# Reading a minibinder against a sterol-binding protein, mutation by mutation

The target is a sterol-binding protein from the Bacteroidota/Chlorobiota group, and the sequence used here may be only one domain of it.

Target sequence: MAIETLHDLFEAYQKNFVPERAEGIDATFQLHLSGEGGGDFVLRVRDGHLTIEEGVAENPTTTLRASARDWIDLSLGRANPMTLMMTGRLKVSGSIPMATKFQSMFRTG

The starting design is a 71-residue minibinder.

Starting binder: MDELLRIVEKARKIKDPKELEKYFEKQLEIIFKMAERYRKEPKKYSKKEQKRKEYLFEEFYRLYRRFLASQ

The predicted pose of the binder on its target:
């Protein structure tokens, strides 16, 4: 599947989500993605399930801010999250441990 | 002095997948905090030092992604 939009990406997130790697996790990830094709999205991980909805959560576990383009590149392995953070292109607030676990919940490849 | 280098080199040496998994889980948090600290203090580091840190972040991330792909 070619991934060009956030819609494509979130469909892939659902397909590649690995419940075993989210065992015991109850977390809400708020994404604020700027730029063309961006938006605000709430990703909830609970009971080994991932749900994705457009919107804003009141008390997210972790908030992540980036451009939509950088977020797609990061998710596809074309960008390094530590480098994006170092240059201010990815901002993480709230739980950093949960932010680090997010990427591990998905198959790579 | 080169904590990031030590992290990368140790990741290369761990052969047991369960041990390596726990190591990555612990070090990812430390590494994210390093990146955030460097962002807040950009003038503390020469361009040479910044390029070296970027290289080590890239190396760590390649090892981590290779590990995830092997699972």
């Amino acid at each position: 599947m070619a991934i060009e939009t956030l819609h494509d990406l979130f469909e892939a997130y659902q397909k590649n989500f690995v419940p075993e790697r989210a065992e015991g996790i109850d977390a809400t990830f708020q994404l604020h993605l700027s730029g063309e094709g961006g938006g605000d999205f709430v990703l909830r991980v609970r009971d080994g399930h991932l749900t994705i909805e457009e919107g804003v959560a009141e008390n997210p576990t972790t908030t992540l801010r980036a451009s939509a383009r950088d977020w797609i590149d990061l998710s596809l392995g074309r960008a390094n999250p530590m480098t994006l953070m170092m240059t201010g292109r990815l901002k993480v607030s709230g739980s950093i441990p949960m932010a680090t676990k997010f990427q591990s919940m998905f198959r790579t490849g | 002095m080169d904590e990031l280098l030590r992290i990368v080199e140790k990741a290369r040496k761990i052969k047991d997948p369960k041990e390596l998994e726990k190591y990555f889980e612990k070090q990812l948090e430390i590494i994210f905090k390093m990146a955030e600290r460097y962002r807040k203090e950009p003038k503390k580091y020469s361009k040479k030092e910044q390029k070296r840190k970027e290289y080590l972040f890239e190396e760590f991330y390649r090892l981590y992604r290779r590990f995830l792909a092997s699972q």

It sits on the target with two of its helices, helix 2 and helix 3. On helix 2, the binder's Phe32 lies against the target's Pro81, Met82, Met85, Ile96 and Thr100, while Tyr38 and Arg39 reach Met86. On helix 3, Tyr61 covers Asn80, Pro81 and Met82 and hydrogen-bonds to Gln103, and Leu68 rests near Ser104 and Thr108. The surface underneath is greasy and rich in methionine, with polar groups around it.

Every structure and every verdict on binding below is computed from a modelled interface, not measured at the bench.

## F57L

The first candidate changes Phe57 on helix 3. In the starting design its side chain packs on the target's Met82 and Met86, and its backbone hydrogen-bonds to Asn80. Scored against the target, the F57L variant is predicted to show essentially no change in affinity, so the starting design remains the baseline. Leu57 keeps all of those contacts, although Tyr61 loses its hydrogen bond to Gln103. Leucine is also hydrophobic, which probably explains why it can stand in for the ring here.

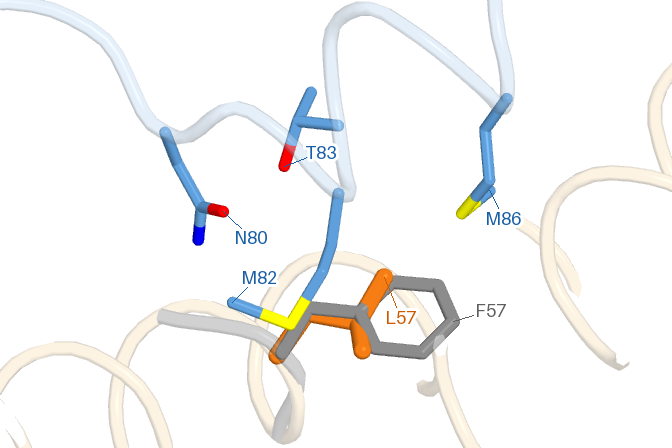
Close-up of F57L, with the old side chain in gray, the new one in orange and the target's Asn80, Met82, Thr83 and Met86 in blue. Dashes in these pictures mark polar contacts in a single prediction; the text counts only contacts that most of the models share.

## Y61H

Tyr61, on helix 3, packs on the target's Asn80, Pro81, Met82 and Gln103 and hydrogen-bonds to Gln103. This candidate makes it histidine. With Y61H present, the binder's hold on the target is predicted to loosen, and the baseline stays put. His61 still reaches Asn80, Pro81 and Met82 but loses Gln103 altogether. A likely reason is that histidine's smaller, more polar ring covers this patch less well.

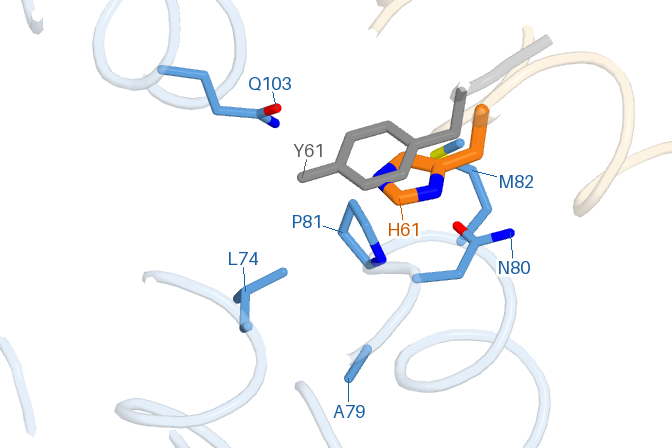
Close-up of Y61H with the target's Leu74, Ala79, Asn80, Pro81, Met82 and Gln103.

## A35I

Ala35 sits on helix 2, where its small side chain touches only Met82 of the target. The mutation swaps in isoleucine. For A35I on this target, the prediction is favorable, and the variant becomes the new baseline. Ile35 now packs on Met82, Met85 and Met86. The simplest inference is that a larger hydrophobic side chain covers more of the methionine surface. Glu58 also gains a hydrogen bond to Thr83 in the model.

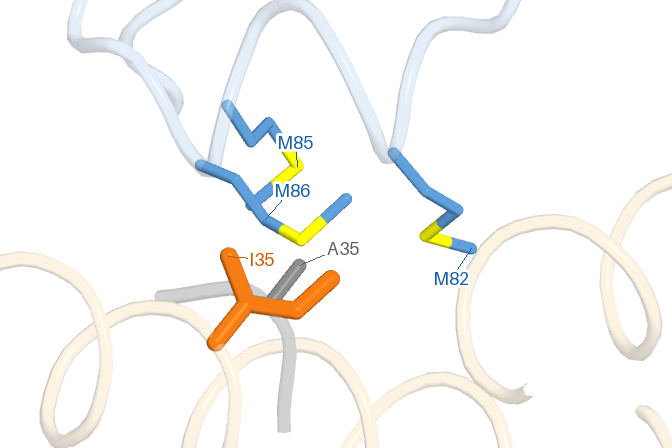
Close-up of A35I with the target's Met82, Met85 and Met86.

## F32A, E58W, Y61V

This candidate carries three mutations. Phe32 packs on the target's Met82, Met85, Val92, Ile96 and Thr100. Glu58 packs on Asn80 and Met86 and hydrogen-bonds to both Asn80 and Thr83. Tyr61 has the contacts described above, including its bond to Gln103. The triple variant is predicted to suffer a large loss in affinity against the baseline, which is kept. The binder shifts on the target: Ala32 keeps only Ile96, Trp58 meets Pro81, and Val61 has just a light touch on Thr100. Losing two aromatic side chains from a greasy surface probably hurts, but the trio can't be split into individual costs.

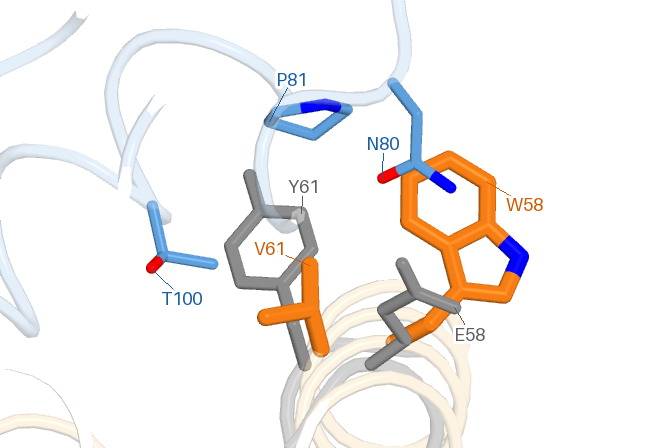
Close-up of E58W and Y61V, with the old binder laid onto the new pose and the target's Asn80, Pro81 and Thr100.

## Y61H on the A35I baseline

The same histidine mutation now goes into the improved background, where Tyr61 again packs on Asn80, Pro81, Met82 and Gln103 and hydrogen-bonds to Gln103. With Y61H in place, the hold on the target is predicted to loosen a great deal, so the baseline is unchanged. His61 keeps Pro81 and Met82 only, and Phe32 loses Met82 and Thr100. The earlier inference still fits: histidine is a smaller, more polar replacement for tyrosine.

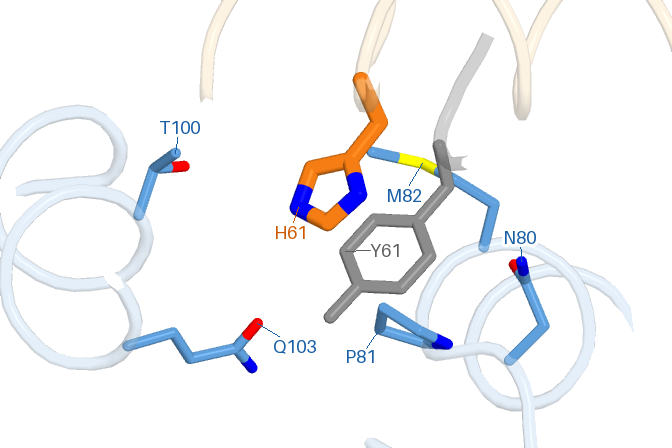
Close-up of Y61H with the target's Asn80, Pro81, Met82, Thr100 and Gln103.

## E54L, F60Y

Two helix 3 positions change here. Glu54 packs on the target's Met86, while Phe60 makes no lasting contact in the current baseline. For E54L with F60Y, the prediction is strongly unfavorable, and the baseline stands. Oddly, Leu54 touches more than glutamate did, packing on Thr83 as well as Met86, and Tyr60 grazes Met82. Glu58 loses Met86 and Glu29 loses Ile96, but these contacts don't really explain so large a drop.

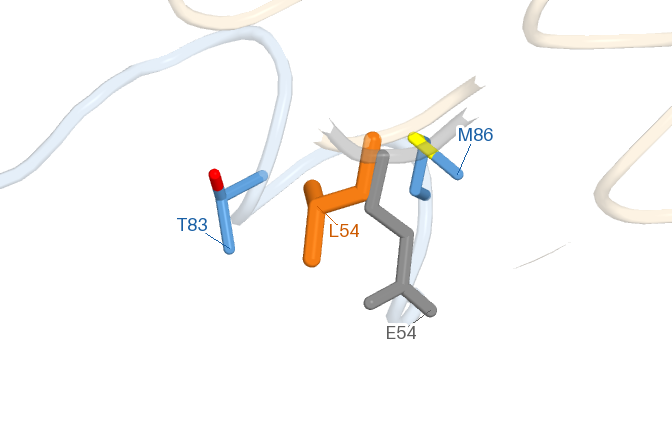
Close-up of E54L with the target's Thr83 and Met86.

## Y61T, R62N, L68Q

All three mutations are on helix 3. Tyr61 has its usual contacts with Asn80, Pro81, Met82 and Gln103, Arg62 lightly touches Asn80, and Leu68 packs on Ser104. The variant is predicted to lose a lot of affinity, and the baseline carries on. The model finds no trustworthy placement for it, so there are no new contacts to interpret. Each replacement is smaller or more polar than the original, which may weaken the helix's grip, but the blame can't be divided.

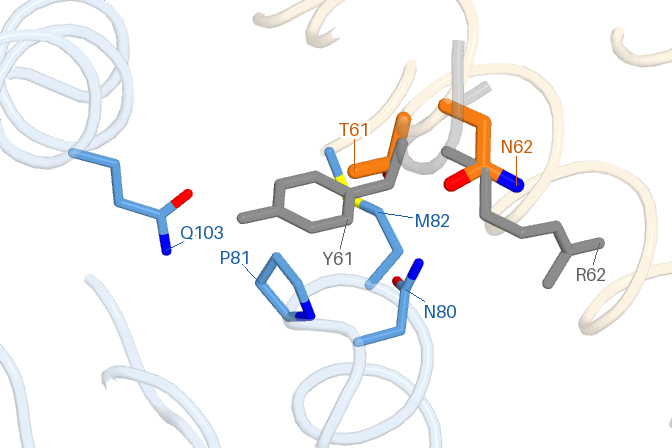
Close-up of Y61T and R62N with the target's Asn80, Pro81, Met82 and Gln103.

## E29V, E54I, Y61V

Glu29 on helix 2 packs on the target's Ile96 and Pro97. On helix 3, Glu54 packs on Met86, and Tyr61 covers its Asn80 to Gln103 patch. With all three mutated, the hold is predicted to loosen severely, and the baseline remains. The binder shifts again. Val29 only brushes Pro97, Ile54 keeps Met86, and Val61 is left with Met82 alone. Valine is too small to replace tyrosine's coverage, a plausible part of the loss, though the other two mutations may contribute.

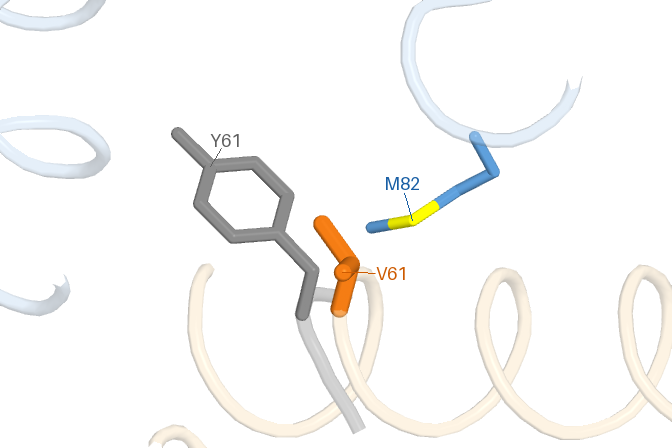
Close-up of Y61V, with the old binder laid onto the new pose and the target's Met82.

## F32Y, Y38E, L68A

On helix 2, Phe32 packs on Met82, Met85, Val92, Ile96 and Thr100, and Tyr38 packs on Met86. On helix 3, Leu68 packs on Ser104. For this trio on the target, the prediction is strongly unfavorable, so the baseline doesn't move. No reliable pose comes out of the model. Putting a negative charge where Tyr38 meets a methionine is a reasonable suspect, but nothing here isolates it.

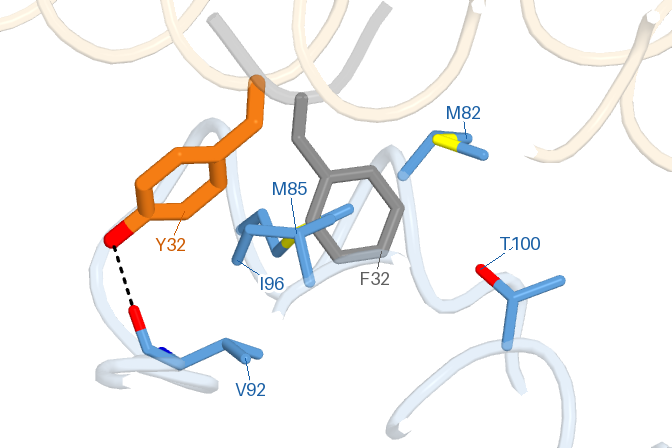
Close-up of F32Y with the target's Met82, Met85, Val92, Ile96 and Thr100.

## I31M, Y64Q

Ile31 on helix 2 packs on Met82. Tyr64 on helix 3 uses its side chain to hydrogen-bond to the backbone of the target's Thr100. The double variant is predicted to lose much of its affinity, leaving the baseline as it was. Met31 holds on to Met82, but Gln64 makes no lasting contact, and Tyr61 loses both Met82 and its bond to Gln103. Glutamine lacks tyrosine's ring and may be a poor substitute, though the pair was not separated.

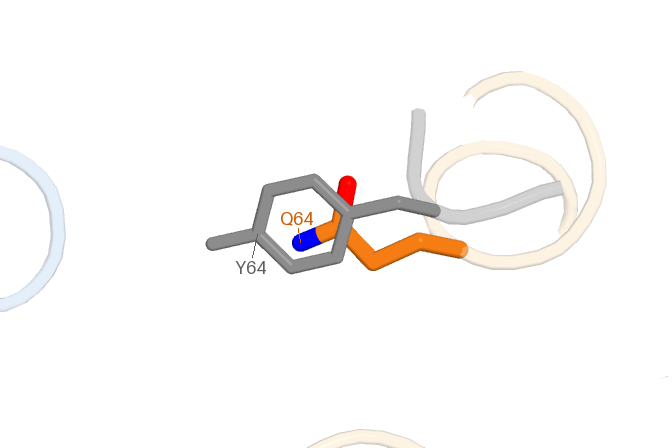
Close-up of Y64Q, with the old binder laid onto the new pose and no target residue close enough to draw.

## K51E

Lys51 is on helix 3 and has no lasting contact with the target. The mutation reverses its charge. With K51E present, the hold is predicted to stay about the same, and the baseline is retained. Glu51 doesn't contact the target either, which fits a position outside the interface.

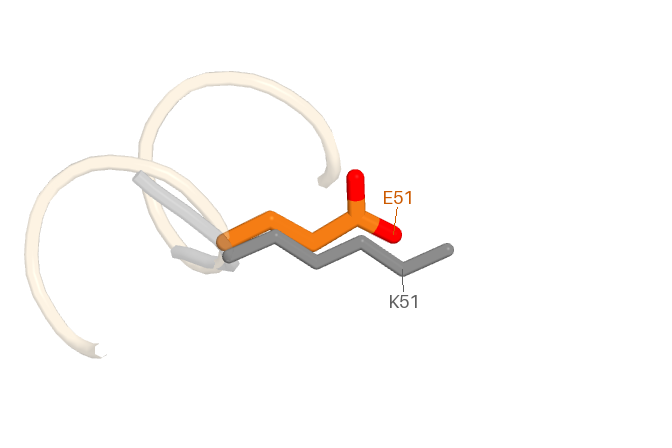
Close-up of K51E, with no target residue close enough to draw.

## L28F, I35Y, R39K

Three helix 2 positions change together. Leu28 packs on Thr100, Ile35 on Met82, Met85 and Met86, and Arg39 on Met86. For this combination, the prediction is strongly unfavorable, and the baseline is kept. There is no dependable pose to read. Two of the new side chains are bulkier aromatics, so crowding is possible, but that is a guess about the trio as a whole.

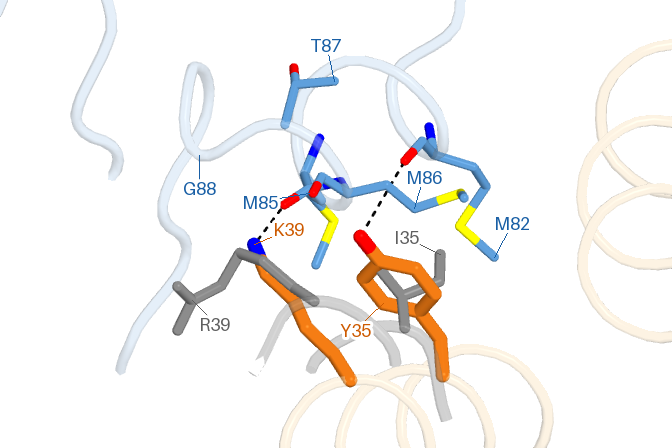
Close-up of I35Y and R39K with the target's Met82, Met85, Met86, Thr87 and Gly88.

## F60Y

Here Phe60 on helix 3, which has no steady contact in the baseline, changes by itself. The variant is predicted to lose some affinity, so the baseline holds. Tyr60 makes only a glancing contact with Met82, while Phe32 loses Thr100. That lost contact may matter, but the added hydroxyl gives no obvious reason for the result.

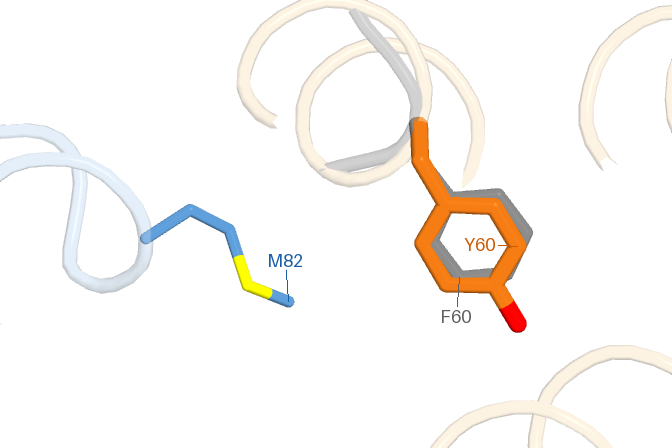
Close-up of F60Y with the target's Met82.

## L28A, K33V, F60Y

F60Y returns with two helix 2 mutations. Leu28 packs on Thr100, while Lys33 and Phe60 lack steady target contacts. With all three present, the hold is predicted to tighten, and this variant becomes the new baseline. Ala28 lightly touches Ile96, Pro97 and Thr100, Val33 stays off the target, and Tyr60 now packs on Met82. Tyr64 gains packing on Thr100 and Gln103. Because F60Y alone was unfavorable, the gain seems to need L28A, K33V or both; perhaps the smaller residue 28 lets the helices settle differently.

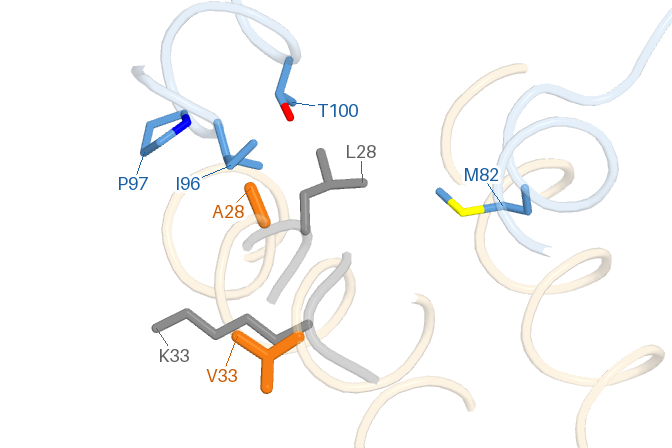
Close-up of L28A and K33V with the target's Met82, Ile96, Pro97 and Thr100.

## F57L, Y61H

In the new baseline, Phe57 packs on Met86, and Tyr61 packs on Asn80, Pro81 and Met82, now without its bond to Gln103. For the two mutations together, the prediction is strongly unfavorable, and the baseline stays. Leu57 touches Met82 and Met86 and gains a backbone hydrogen bond to Asn80, and His61 keeps tyrosine's three partners. The contact list therefore doesn't account for the loss, though histidine's smaller ring remains a plausible factor.

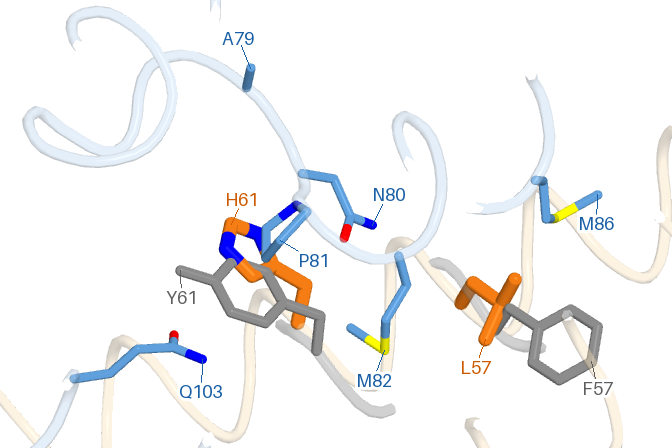
Close-up of Y61H and F57L with the target's Ala79, Asn80, Pro81, Met82, Met86 and Gln103.

## E54L

Glu54 on helix 3 packs on Met86, and this time its change to leucine is tested alone. The variant is predicted to lose affinity, and the baseline is unchanged. Leu54 packs on the same Met86, so the contacts don't explain the result. The loss of a negative charge is the clearest difference.

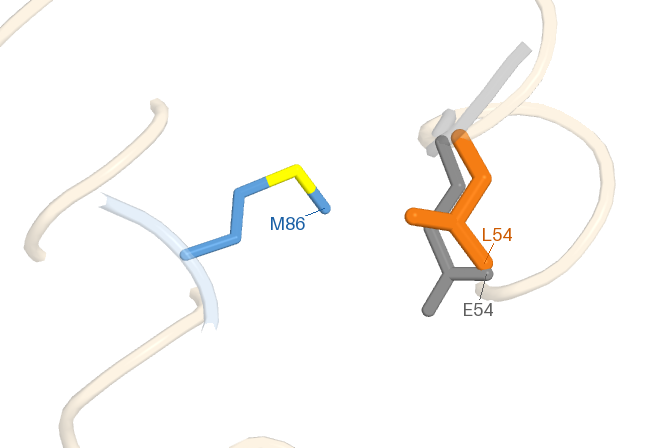
Close-up of E54L with the target's Met86.

## E25I, A69K

Glu25 on helix 2 forms a salt bridge with the target's Lys101, and Ala69 near the end of helix 3 lightly touches Thr108. With both mutated, the hold is predicted to tighten, and the pair becomes the new baseline. Ile25 trades the salt bridge for packing on Thr100 and Lys101, and Lys69 still only skims Thr108. Hydrophobic packing may repay the lost charge pairing, but the two mutations were not tested apart.

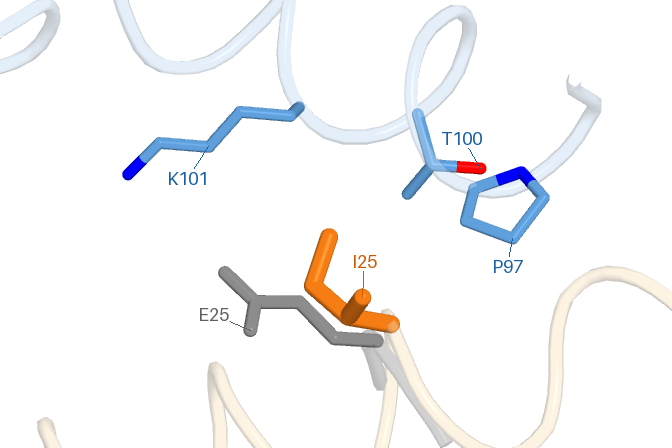
Close-up of E25I with the target's Pro97, Thr100 and Lys101.

## F57M, R65Y, L68N

On helix 3, Phe57 packs on Met86, Arg65 lightly touches Leu76 and Gly77, and Leu68 packs on Gln103 and Ser104. For this trio, the prediction is strongly unfavorable, and the baseline remains. The model settles on no credible pose. Asparagine gives up leucine's hydrophobic character, one possible cost among three.

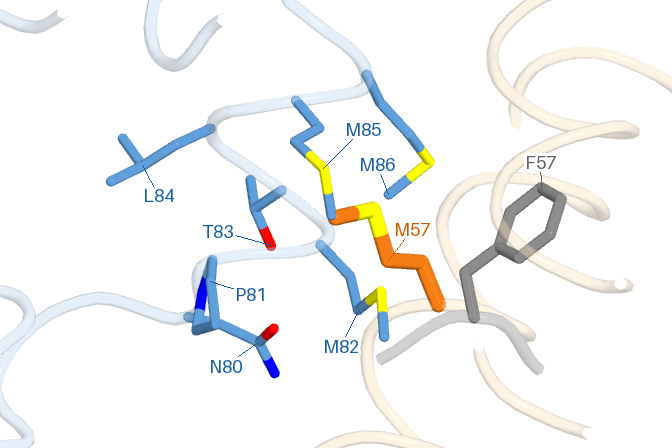
Close-up of F57M, with the variant laid onto the earlier design's pose and the target's Asn80, Pro81, Met82, Thr83, Leu84, Met85 and Met86.

## R39F

Arg39 on helix 2 packs on Met86, and here it alone becomes phenylalanine. The variant is predicted to lose a great deal of affinity, so the baseline is kept. Again there is no reliable pose, and so no replacement contacts to compare. The change removes a positive charge and a long, flexible side chain, either of which may matter.

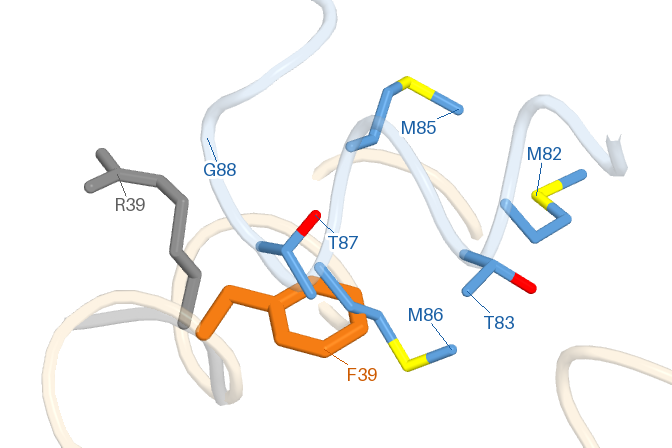
Close-up of R39F, with the variant laid onto the earlier design's pose and the target's Met82, Met85, Met86, Thr87 and Gly88.

## Where the design ends up

The best design overall is the E25I, A69K variant, which also carries A35I, L28A, K33V and F60Y. It is predicted to bind far better than the starting design, with a confidently modelled interface.

Final binder: MDELLRIVEKARKIKDPKELEKYFIKQAEIIFVMIERYRKEPKKYSKKEQKRKEYLFEEYYRLYRRFLKSQ

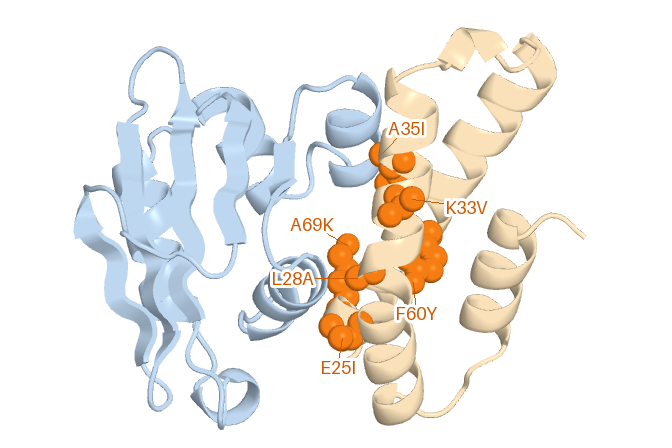
The whole final complex, with the target in pale blue, the binder in pale orange and the side chains that differ from the start as orange spheres.

## What this target wants from a binder

The predictions favor a hydrophobic helix 2 over the target's Met82, Met85, Met86 and Ile96. Position 35 gives the cleanest lesson: isoleucine beats alanine there. Phe32 spans Met85, Val92 and Ile96 in the final model, and both variants that changed it fared much worse, though always alongside other mutations. Arg39 is best left alone, since phenylalanine is costly by itself. Near Pro97 and Thr100, alanine at 28 and isoleucine at 25 appear in favorable combinations, but neither has been isolated.

On helix 3, keep tyrosine at 61, over Asn80, Pro81 and Met82. Histidine alone is unfavorable in two backgrounds, and every combination that replaces this tyrosine does badly. Keep Glu54 too, even though its contacts don't say why. Tyr64, which bonds to the backbone of Thr100, and Leu68, near Gln103 and Ser104, look worth preserving, with less certainty. Position 57 accepts leucine in the starting design, but that tolerance may not extend to other backgrounds.

The main things to avoid are shrinking the large aromatics and assuming that more contacts mean a better binder. F60Y carries a further warning: it is unfavorable alone yet part of a favorable trio, so a mutation's predicted value depends on its background.